Scientist: The target is a helix-turn-helix transcriptional regulator from the Terrabacteria group.

Its sequence is: MLDLLANKWSALAIGALEDGPQRFGQLRRRLEGVSPKVLSQTLRRLEDHGMLTRTVYAEVPPRVEYELTDLGHSASVPLKDLRNWVEENVPRH

The starting nanobody is: EVQLVESGGGVVQPGGSLRLSCAASGFTVEDHFLYWYRQAAGIERELIAAIDPGDFTDYVDSVKGRFTISRDNSENTMYLQMNSLRAEDTGLYYCATVEYISAYTERVYWGQGTLVTVSS

Folding the sequences together gives this model.
Amino acid sequence: MLDLLANKWSALAIGALEDGPQRFGQLRRRLEGVSPKVLSQTLRRLEDHGMLTRTVYAEVPPRVEYELTDLGHSASVPLKDLRNWVEENVPRH
Amino acid sequence: EVQLVESGGGVVQPGGSLRLSCAASGFTVEDHFLYWYRQAAGIERELIAAIDPGDFTDYVDSVKGRFTISRDNSENTMYLQMNSLRAEDTGLYYCATVEYISAYTERVYWGQGTLVTVSS
Repeated sequence: MLDLLANKWSALAIGALEDGPQRFGQLRRRLEGVSPKVLSQTLRRLEDHGMLTRTVYAEVPPRVEYELTDLGHSASVPLKDLRNWVEENVPRH
Repeated sequence: EVQLVESGGGVVQPGGSLRLSCAASGFTVEDHFLYWYRQAAGIERELIAAIDPGDFTDYVDSVKGRFTISRDNSENTMYLQMNSLRAEDTGLYYCATVEYISAYTERVYWGQGTLVTVSS
């Protein structure tokens, strides 16, 4: 779990999902620089660890959404605090 | 322009095998969600297999263990290996992909379909 949450893309994906369900394309655009492969792998690892759920809506084509579980939301709080600390104390590029 | 062209459909006996191909142009299969659908007569088109950019695959229960979706990034082509075919697998098979135009806008591209007939 700690190795998962220490991952940059895992932390950013959890942050992006704290406001509600997101589609893959929405997450890709919010997580600047992430490749589709890395994002897909990150979301699968989070799902496998119970941090989010993947819901497929039976449409043509299917609409796939990702949403934090209760566990995922509980993790988003300390990660948000870490992000705020970084933004206040560490210069950006 | 985005194009998808299916091939490999045909007539096969129950228990037989076929391999469908979906040749893509105008986009890179490596970076996209790719889907196989089928449509039997009188039935709505159904999703049967999906592969995501991370190579994770999903199947409907009726084809699990018999069908395998894959892709070859060097040939920019997706495949559906169909084994242990049954009469109920008869139908028109489509490949599809989704382009993310903006954060809230998606566009779907379809192939024209390839016919698979399973009969004795």

Colleague: All structures and binding effects here are computed predictions, not experimental measurements.

Scientist: What does the first round, P53D/F56D in the binder's CDR2, do?

Colleague: Predicted affinity is far lower, so the starting design remains the current lead. P53 rests against target P36 and S40, and F56 against target R44, while the variant has no reliable placement. Two carboxylates probably substitute poorly for those nonpolar rings.

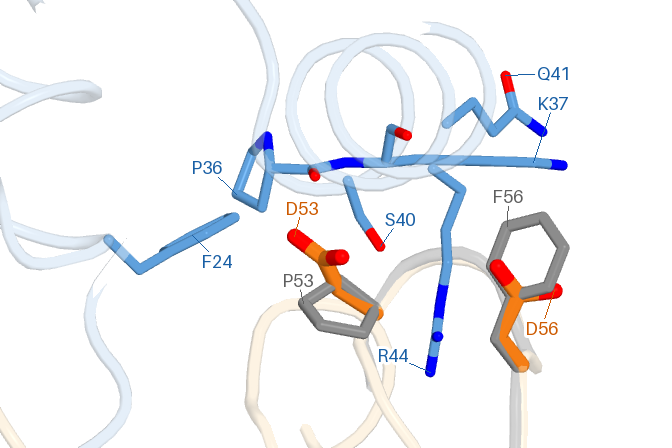
P53D/F56D overlaid on the earlier design's pose, with old side chains gray, new ones orange, and target residues including P36, S40 and R44 blue. Dashes in these pictures mark polar contacts in a single prediction; the discussion ignores those that don't recur across predictions.

Scientist: What about D31E/S102T, in CDR1 and CDR3?

Colleague: Predicted affinity is about the same, and neither replacement is kept. D31 lies against target P36, which the longer glutamate only grazes. Serine and threonine both just brush target R29, so these conservative changes seem to add little.

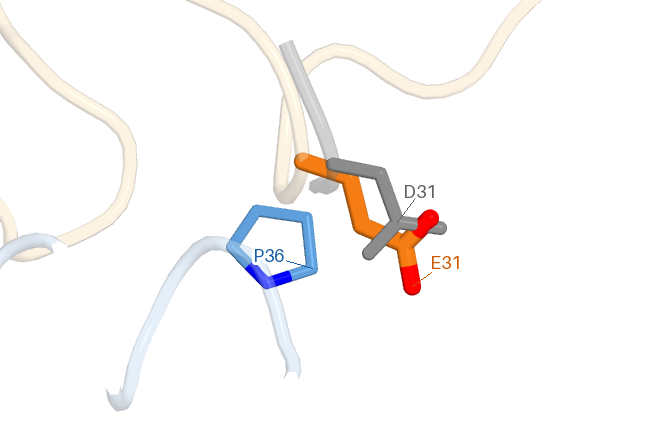
D31E beside target P36.

Scientist: And F56V/D58W in CDR2?

Colleague: This is expected to be a stronger binder and becomes the current lead. The new valine keeps contact with target R44 and adds R54. Position 58 trades a salt bridge with target R54 for tryptophan packing against target V56. Covering that nonpolar side chain may help, but the replacements aren't tested separately, and CDR3 contacts also shift.

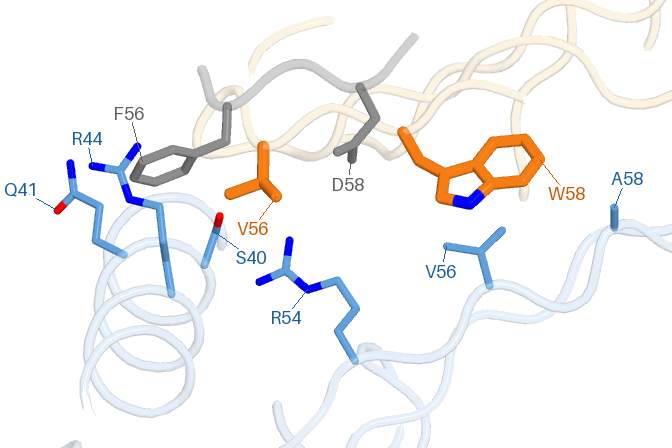
F56V/D58W with target R44, R54, V56 and A58.

Scientist: How does Y100S/S102W in CDR3 fare?

Colleague: Predicted affinity hardly moves, so the lead stays. Y100 meets target G25, whereas serine only skims target R29. The lead's backbone hydrogen bond between S102 and target R29 disappears, and tryptophan finds no lasting partner. These contacts appear dispensable.

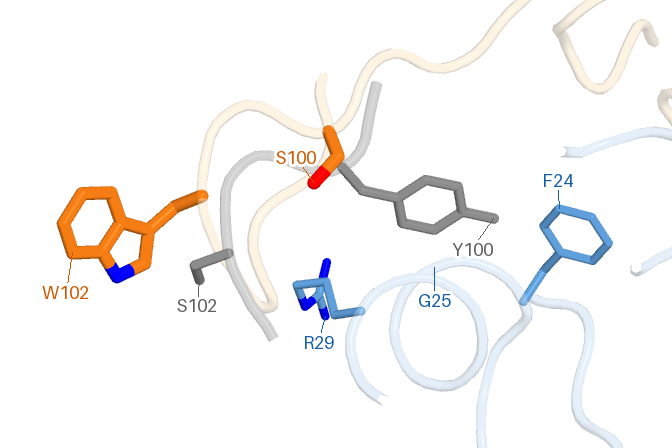
Y100S/S102W near target F24, G25 and R29.

Scientist: What about S102G alone?

Colleague: It leaves predicted affinity essentially unchanged and isn't adopted. The hydrogen bond with target R29 gives way to a glancing contact. Together with the threonine and tryptophan variants, this suggests position 102 is permissive.

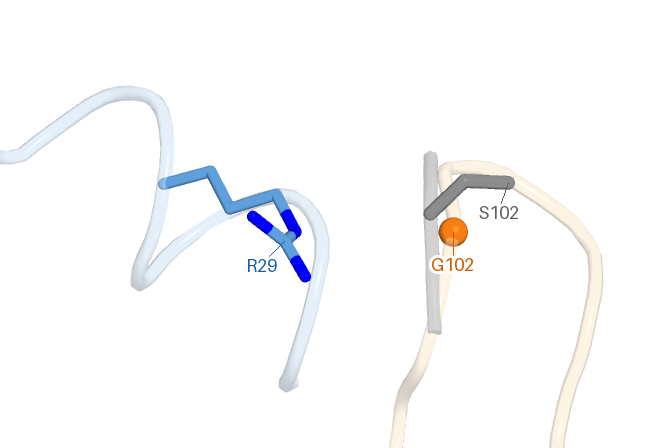
S102G beside target R29.

Scientist: What happens with F33R/V108Y, in CDR1 and CDR3?

Colleague: A much weaker binder is expected, and the pair is dropped. F33 sits against target F24 and V64, and V108 against target P61, but the variant's position is uncertain. Arginine could bring charge into a hydrophobic patch, or tyrosine could crowd the proline.

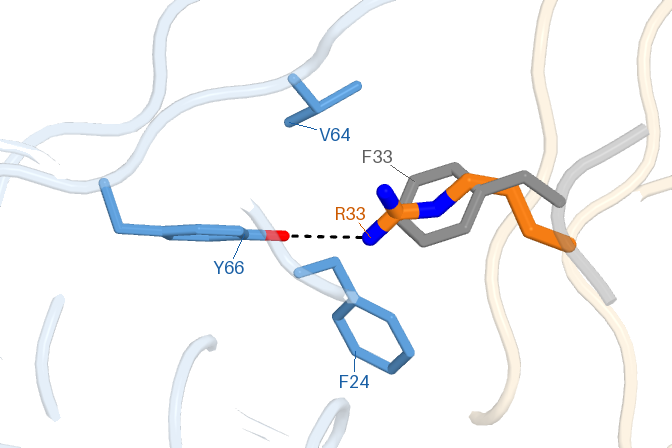
F33R with target F24, V64 and Y66.

Scientist: And Y35H/P53A, in CDR1 and CDR2?

Colleague: Predicted affinity is much lower, so the lead holds. Y35 contacts target P62, and P53 contacts target F24 and P36. Both replacements offer less nonpolar surface, which may matter, though there is no dependable pose to show their contacts.

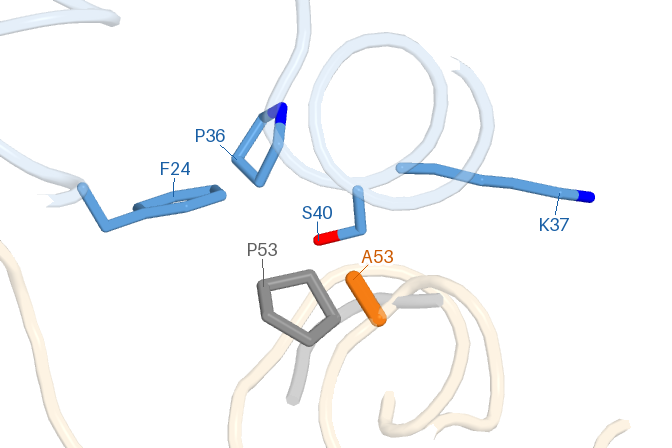
P53A among target F24, P36, K37 and S40.

Scientist: What does Y35R/S102M give?

Colleague: It is expected to be a far weaker binder and is set aside. The model cannot settle how it docks. Since position 102 tolerates other changes, I suspect the loss of the Y35 ring against target P62, as aromatic rings pair well with proline. This round doesn't isolate that, however.

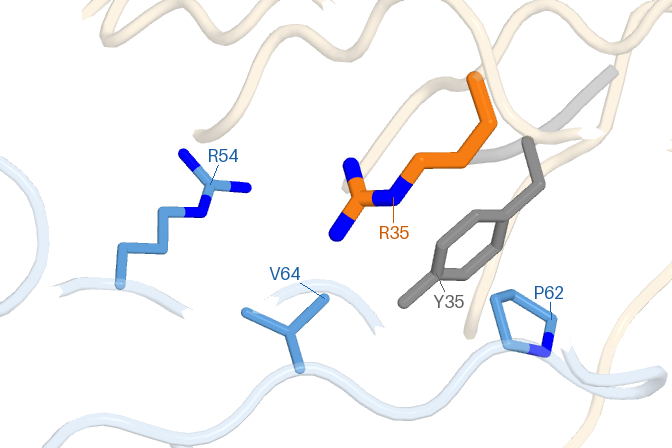
Y35R near target R54, P62 and V64.

Scientist: How about F33M/A103P, in CDR1 and CDR3?

Colleague: Predicted affinity is similar, and the lead is unchanged. Methionine meets target F24 and V64 as phenylalanine does, suggesting a flexible hydrophobic chain can serve here. Proline loses the backbone hydrogen bond between A103 and target Q26, making only faint contact with Q26 and R29.

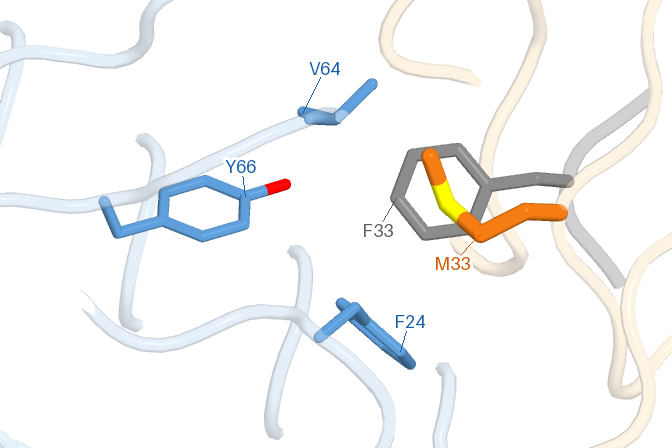
F33M with target F24, V64 and Y66.

Scientist: What comes of P53D/V108I?

Colleague: Far lower predicted affinity, so neither is kept. No convincing arrangement emerges. Isoleucine is a modest change from the valine against target P61, so the likelier problem is aspartate replacing proline beside the target's nonpolar F24 and P36.

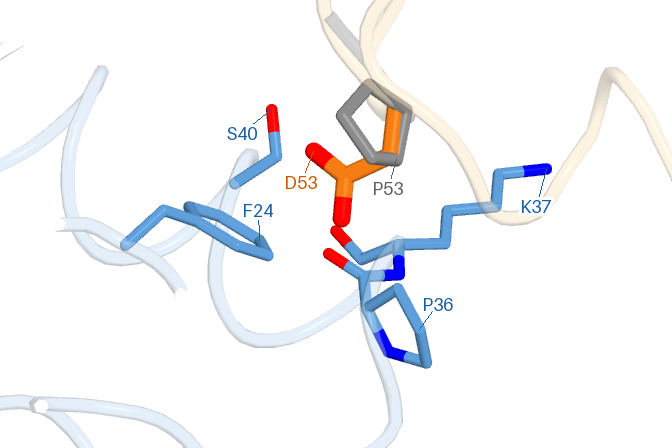
P53D overlaid on the earlier design's pose, with target F24, P36, K37 and S40.

Scientist: And P53L/E106D, in CDR2 and CDR3?

Colleague: This is expected to be a much weaker binder and is discarded. Its contacts are uncertain. In the lead, E106 lies along target R23 and forms a salt bridge with it. Aspartate might fall short, while leucine might fit poorly in proline's place.

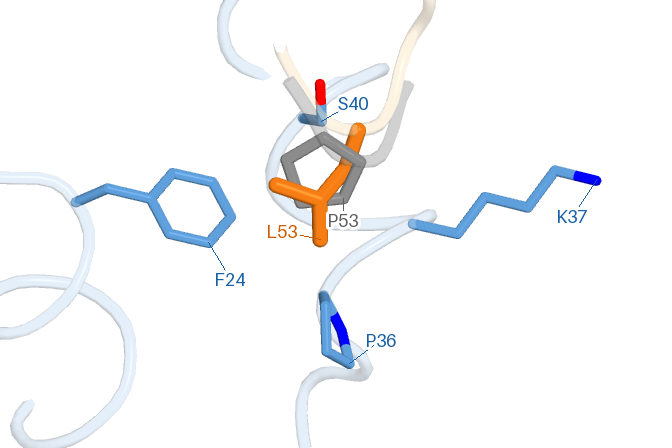
P53L near target F24, P36, K37 and S40.

Scientist: What does P53F do by itself?

Colleague: Predicted affinity is far lower, and proline stays. This replacement alone leaves the binder without a reliable pose, so hydrophobicity isn't sufficient beside target F24 and P36. Proline's compact shape or its restraint on the loop probably matters.

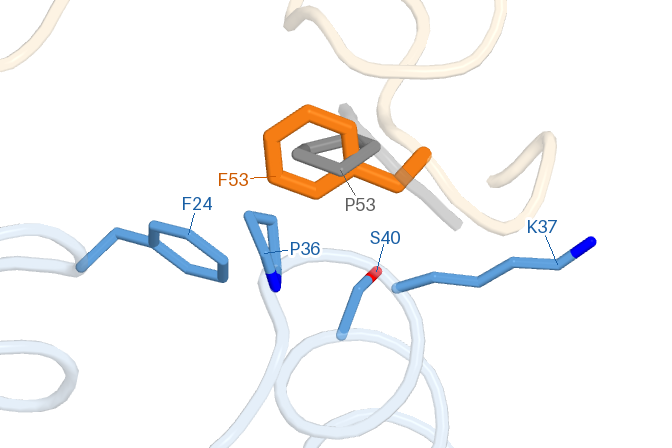
P53F among target F24, P36, K37 and S40.

Scientist: What about G54A, next door in CDR2?

Colleague: Predicted affinity is higher, making this the current lead. Glycine has a backbone hydrogen bond with target S40. Alanine nestles against target S40, Q41 and R44, with a backbone hydrogen bond to R44, so its methyl plausibly fills a small space along that helix. Elsewhere, binder E30 gains a salt bridge with target K37, while binder D52 loses its hydrogen bond to S40.

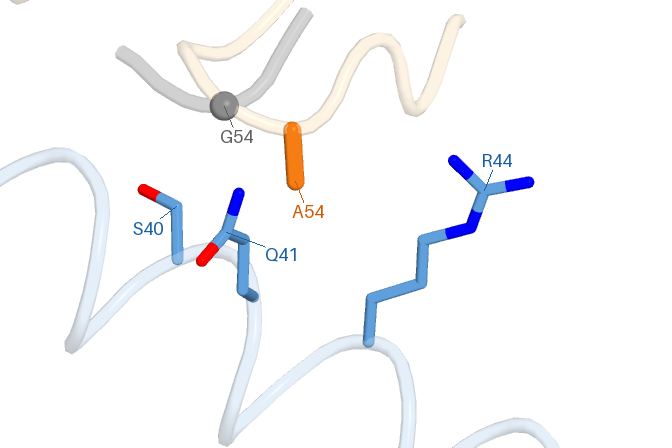
G54A with target S40, Q41 and R44.

Scientist: How does W58R in the same loop compare?

Colleague: A far weaker binder is expected, so tryptophan remains. It covers target V56 and A58, whereas the arginine variant can't be placed with confidence. A charged group seems a poor substitute for a broad ring on this nonpolar surface.

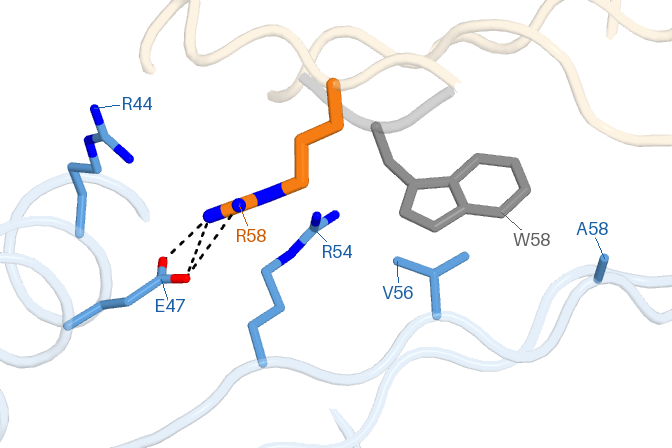
W58R near target R54, V56 and A58.

Scientist: And F33I/A54S?

Colleague: Predicted affinity is much lower, and the pair is rejected. Isoleucine still meets target F24 and V64. Serine hydrogen-bonds to target S40 and touches Q41 but loses R44, and binder E30 stops packing against target K37. Branching at 33 or polarity at 54 might be costly, but the contacts don't explain so large a drop.

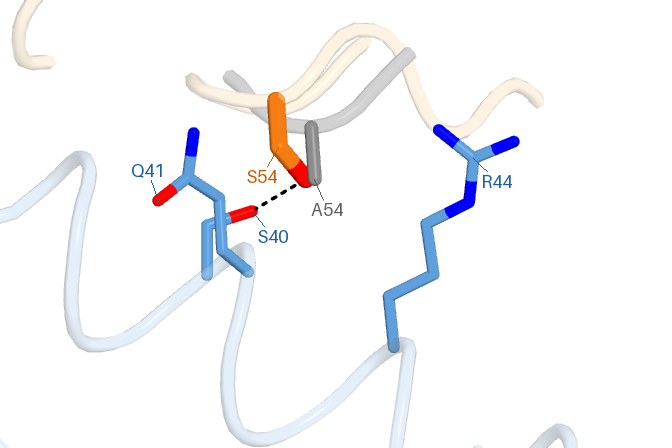
A54S with target S40, Q41 and R44.

Scientist: What happens with E30D/Y100F, in CDR1 and CDR3?

Colleague: It is expected to be a stronger binder and takes over as the current lead. Aspartate preserves the packing and salt bridge with target K37. Phenylalanine keeps target F24 but loses G25. Binder L47 gains contact with target P62, binder Y104 with target R23, and binder A103 forms a hydrogen bond between its backbone and that of target Q26. Trimming both side chains may let the binder settle differently, though neither replacement can take sole credit.

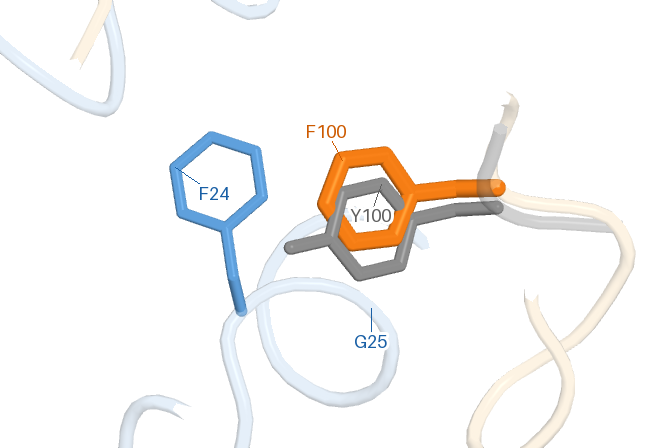
Y100F beside target F24 and G25.

Scientist: What about D31H/P53L?

Colleague: Predicted affinity is lower, so the lead stands. D31 only grazes target P36 and K37, and histidine makes no lasting contact. Leucine retains proline's contacts with those two but loses target S40, while binder D30 no longer packs against K37. Leucine can evidently be accommodated here, though perhaps less snugly.

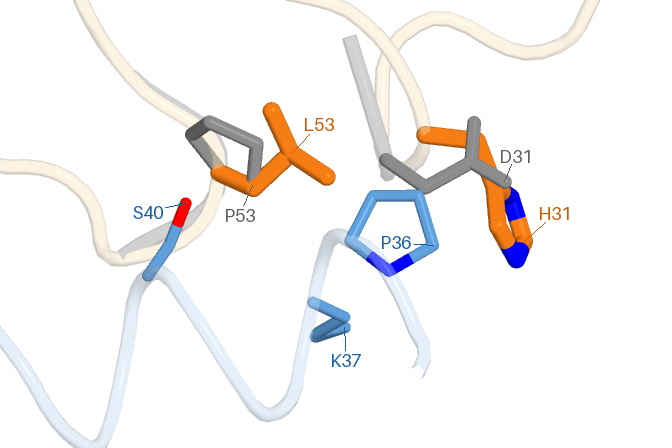
D31H/P53L near target P36, K37 and S40.

Scientist: Which design comes out best overall?

Colleague: The one carrying E30D/G54A/F56V/D58W/Y100F. Its predicted affinity is far higher than the starting design's, and its interface is modelled with confidence.

Its sequence is: EVQLVESGGGVVQPGGSLRLSCAASGFTVDDHFLYWYRQAAGIERELIAAIDPADVTWYVDSVKGRFTISRDNSENTMYLQMNSLRAEDTGLYYCATVEFISAYTERVYWGQGTLVTVSS

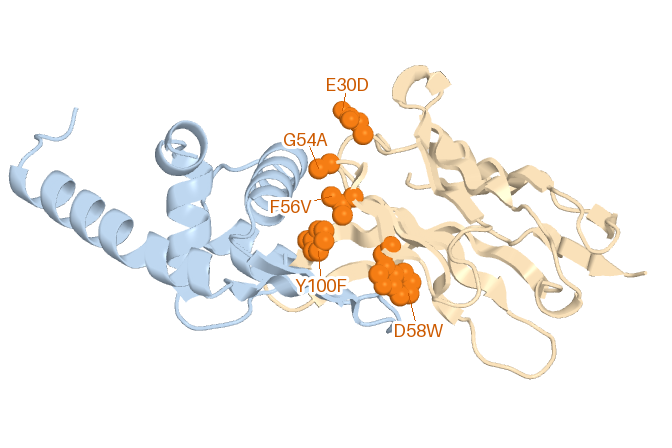
The whole final complex, with the target pale blue, the binder pale orange and side chains that differ from the start as orange spheres.

Scientist: So what does this target want from a binder?

Colleague: The predictions favor a compact CDR2 against the target's helical surface from P36 to R44, with proline at 53 and alanine at 54. Beside them, they favor valine at 56 against target R44 and R54, paired with tryptophan at 58 over target V56.

Hydrophobic side chains at binder 33 and 100 cover target F24. Phenylalanine serves at both, methionine appears acceptable at 33, and 100 seems less demanding. Binder Y35, V108 and framework residues Y37, L47 and W110 provide aromatic and aliphatic surface for the target loop around V60 to P62. Acidic residues suit places with a basic partner: binder D30, D52 and E106 pair with target K37, R54 and R23, respectively.

The predictions argue most directly against phenylalanine at 53 and arginine at 58, and every variant lacking P53 fares worse. Paired replacements also cast doubt on arginine at 33, losing Y35, and combining isoleucine at 33 with serine at 54. Changes at 102 show no predicted benefit.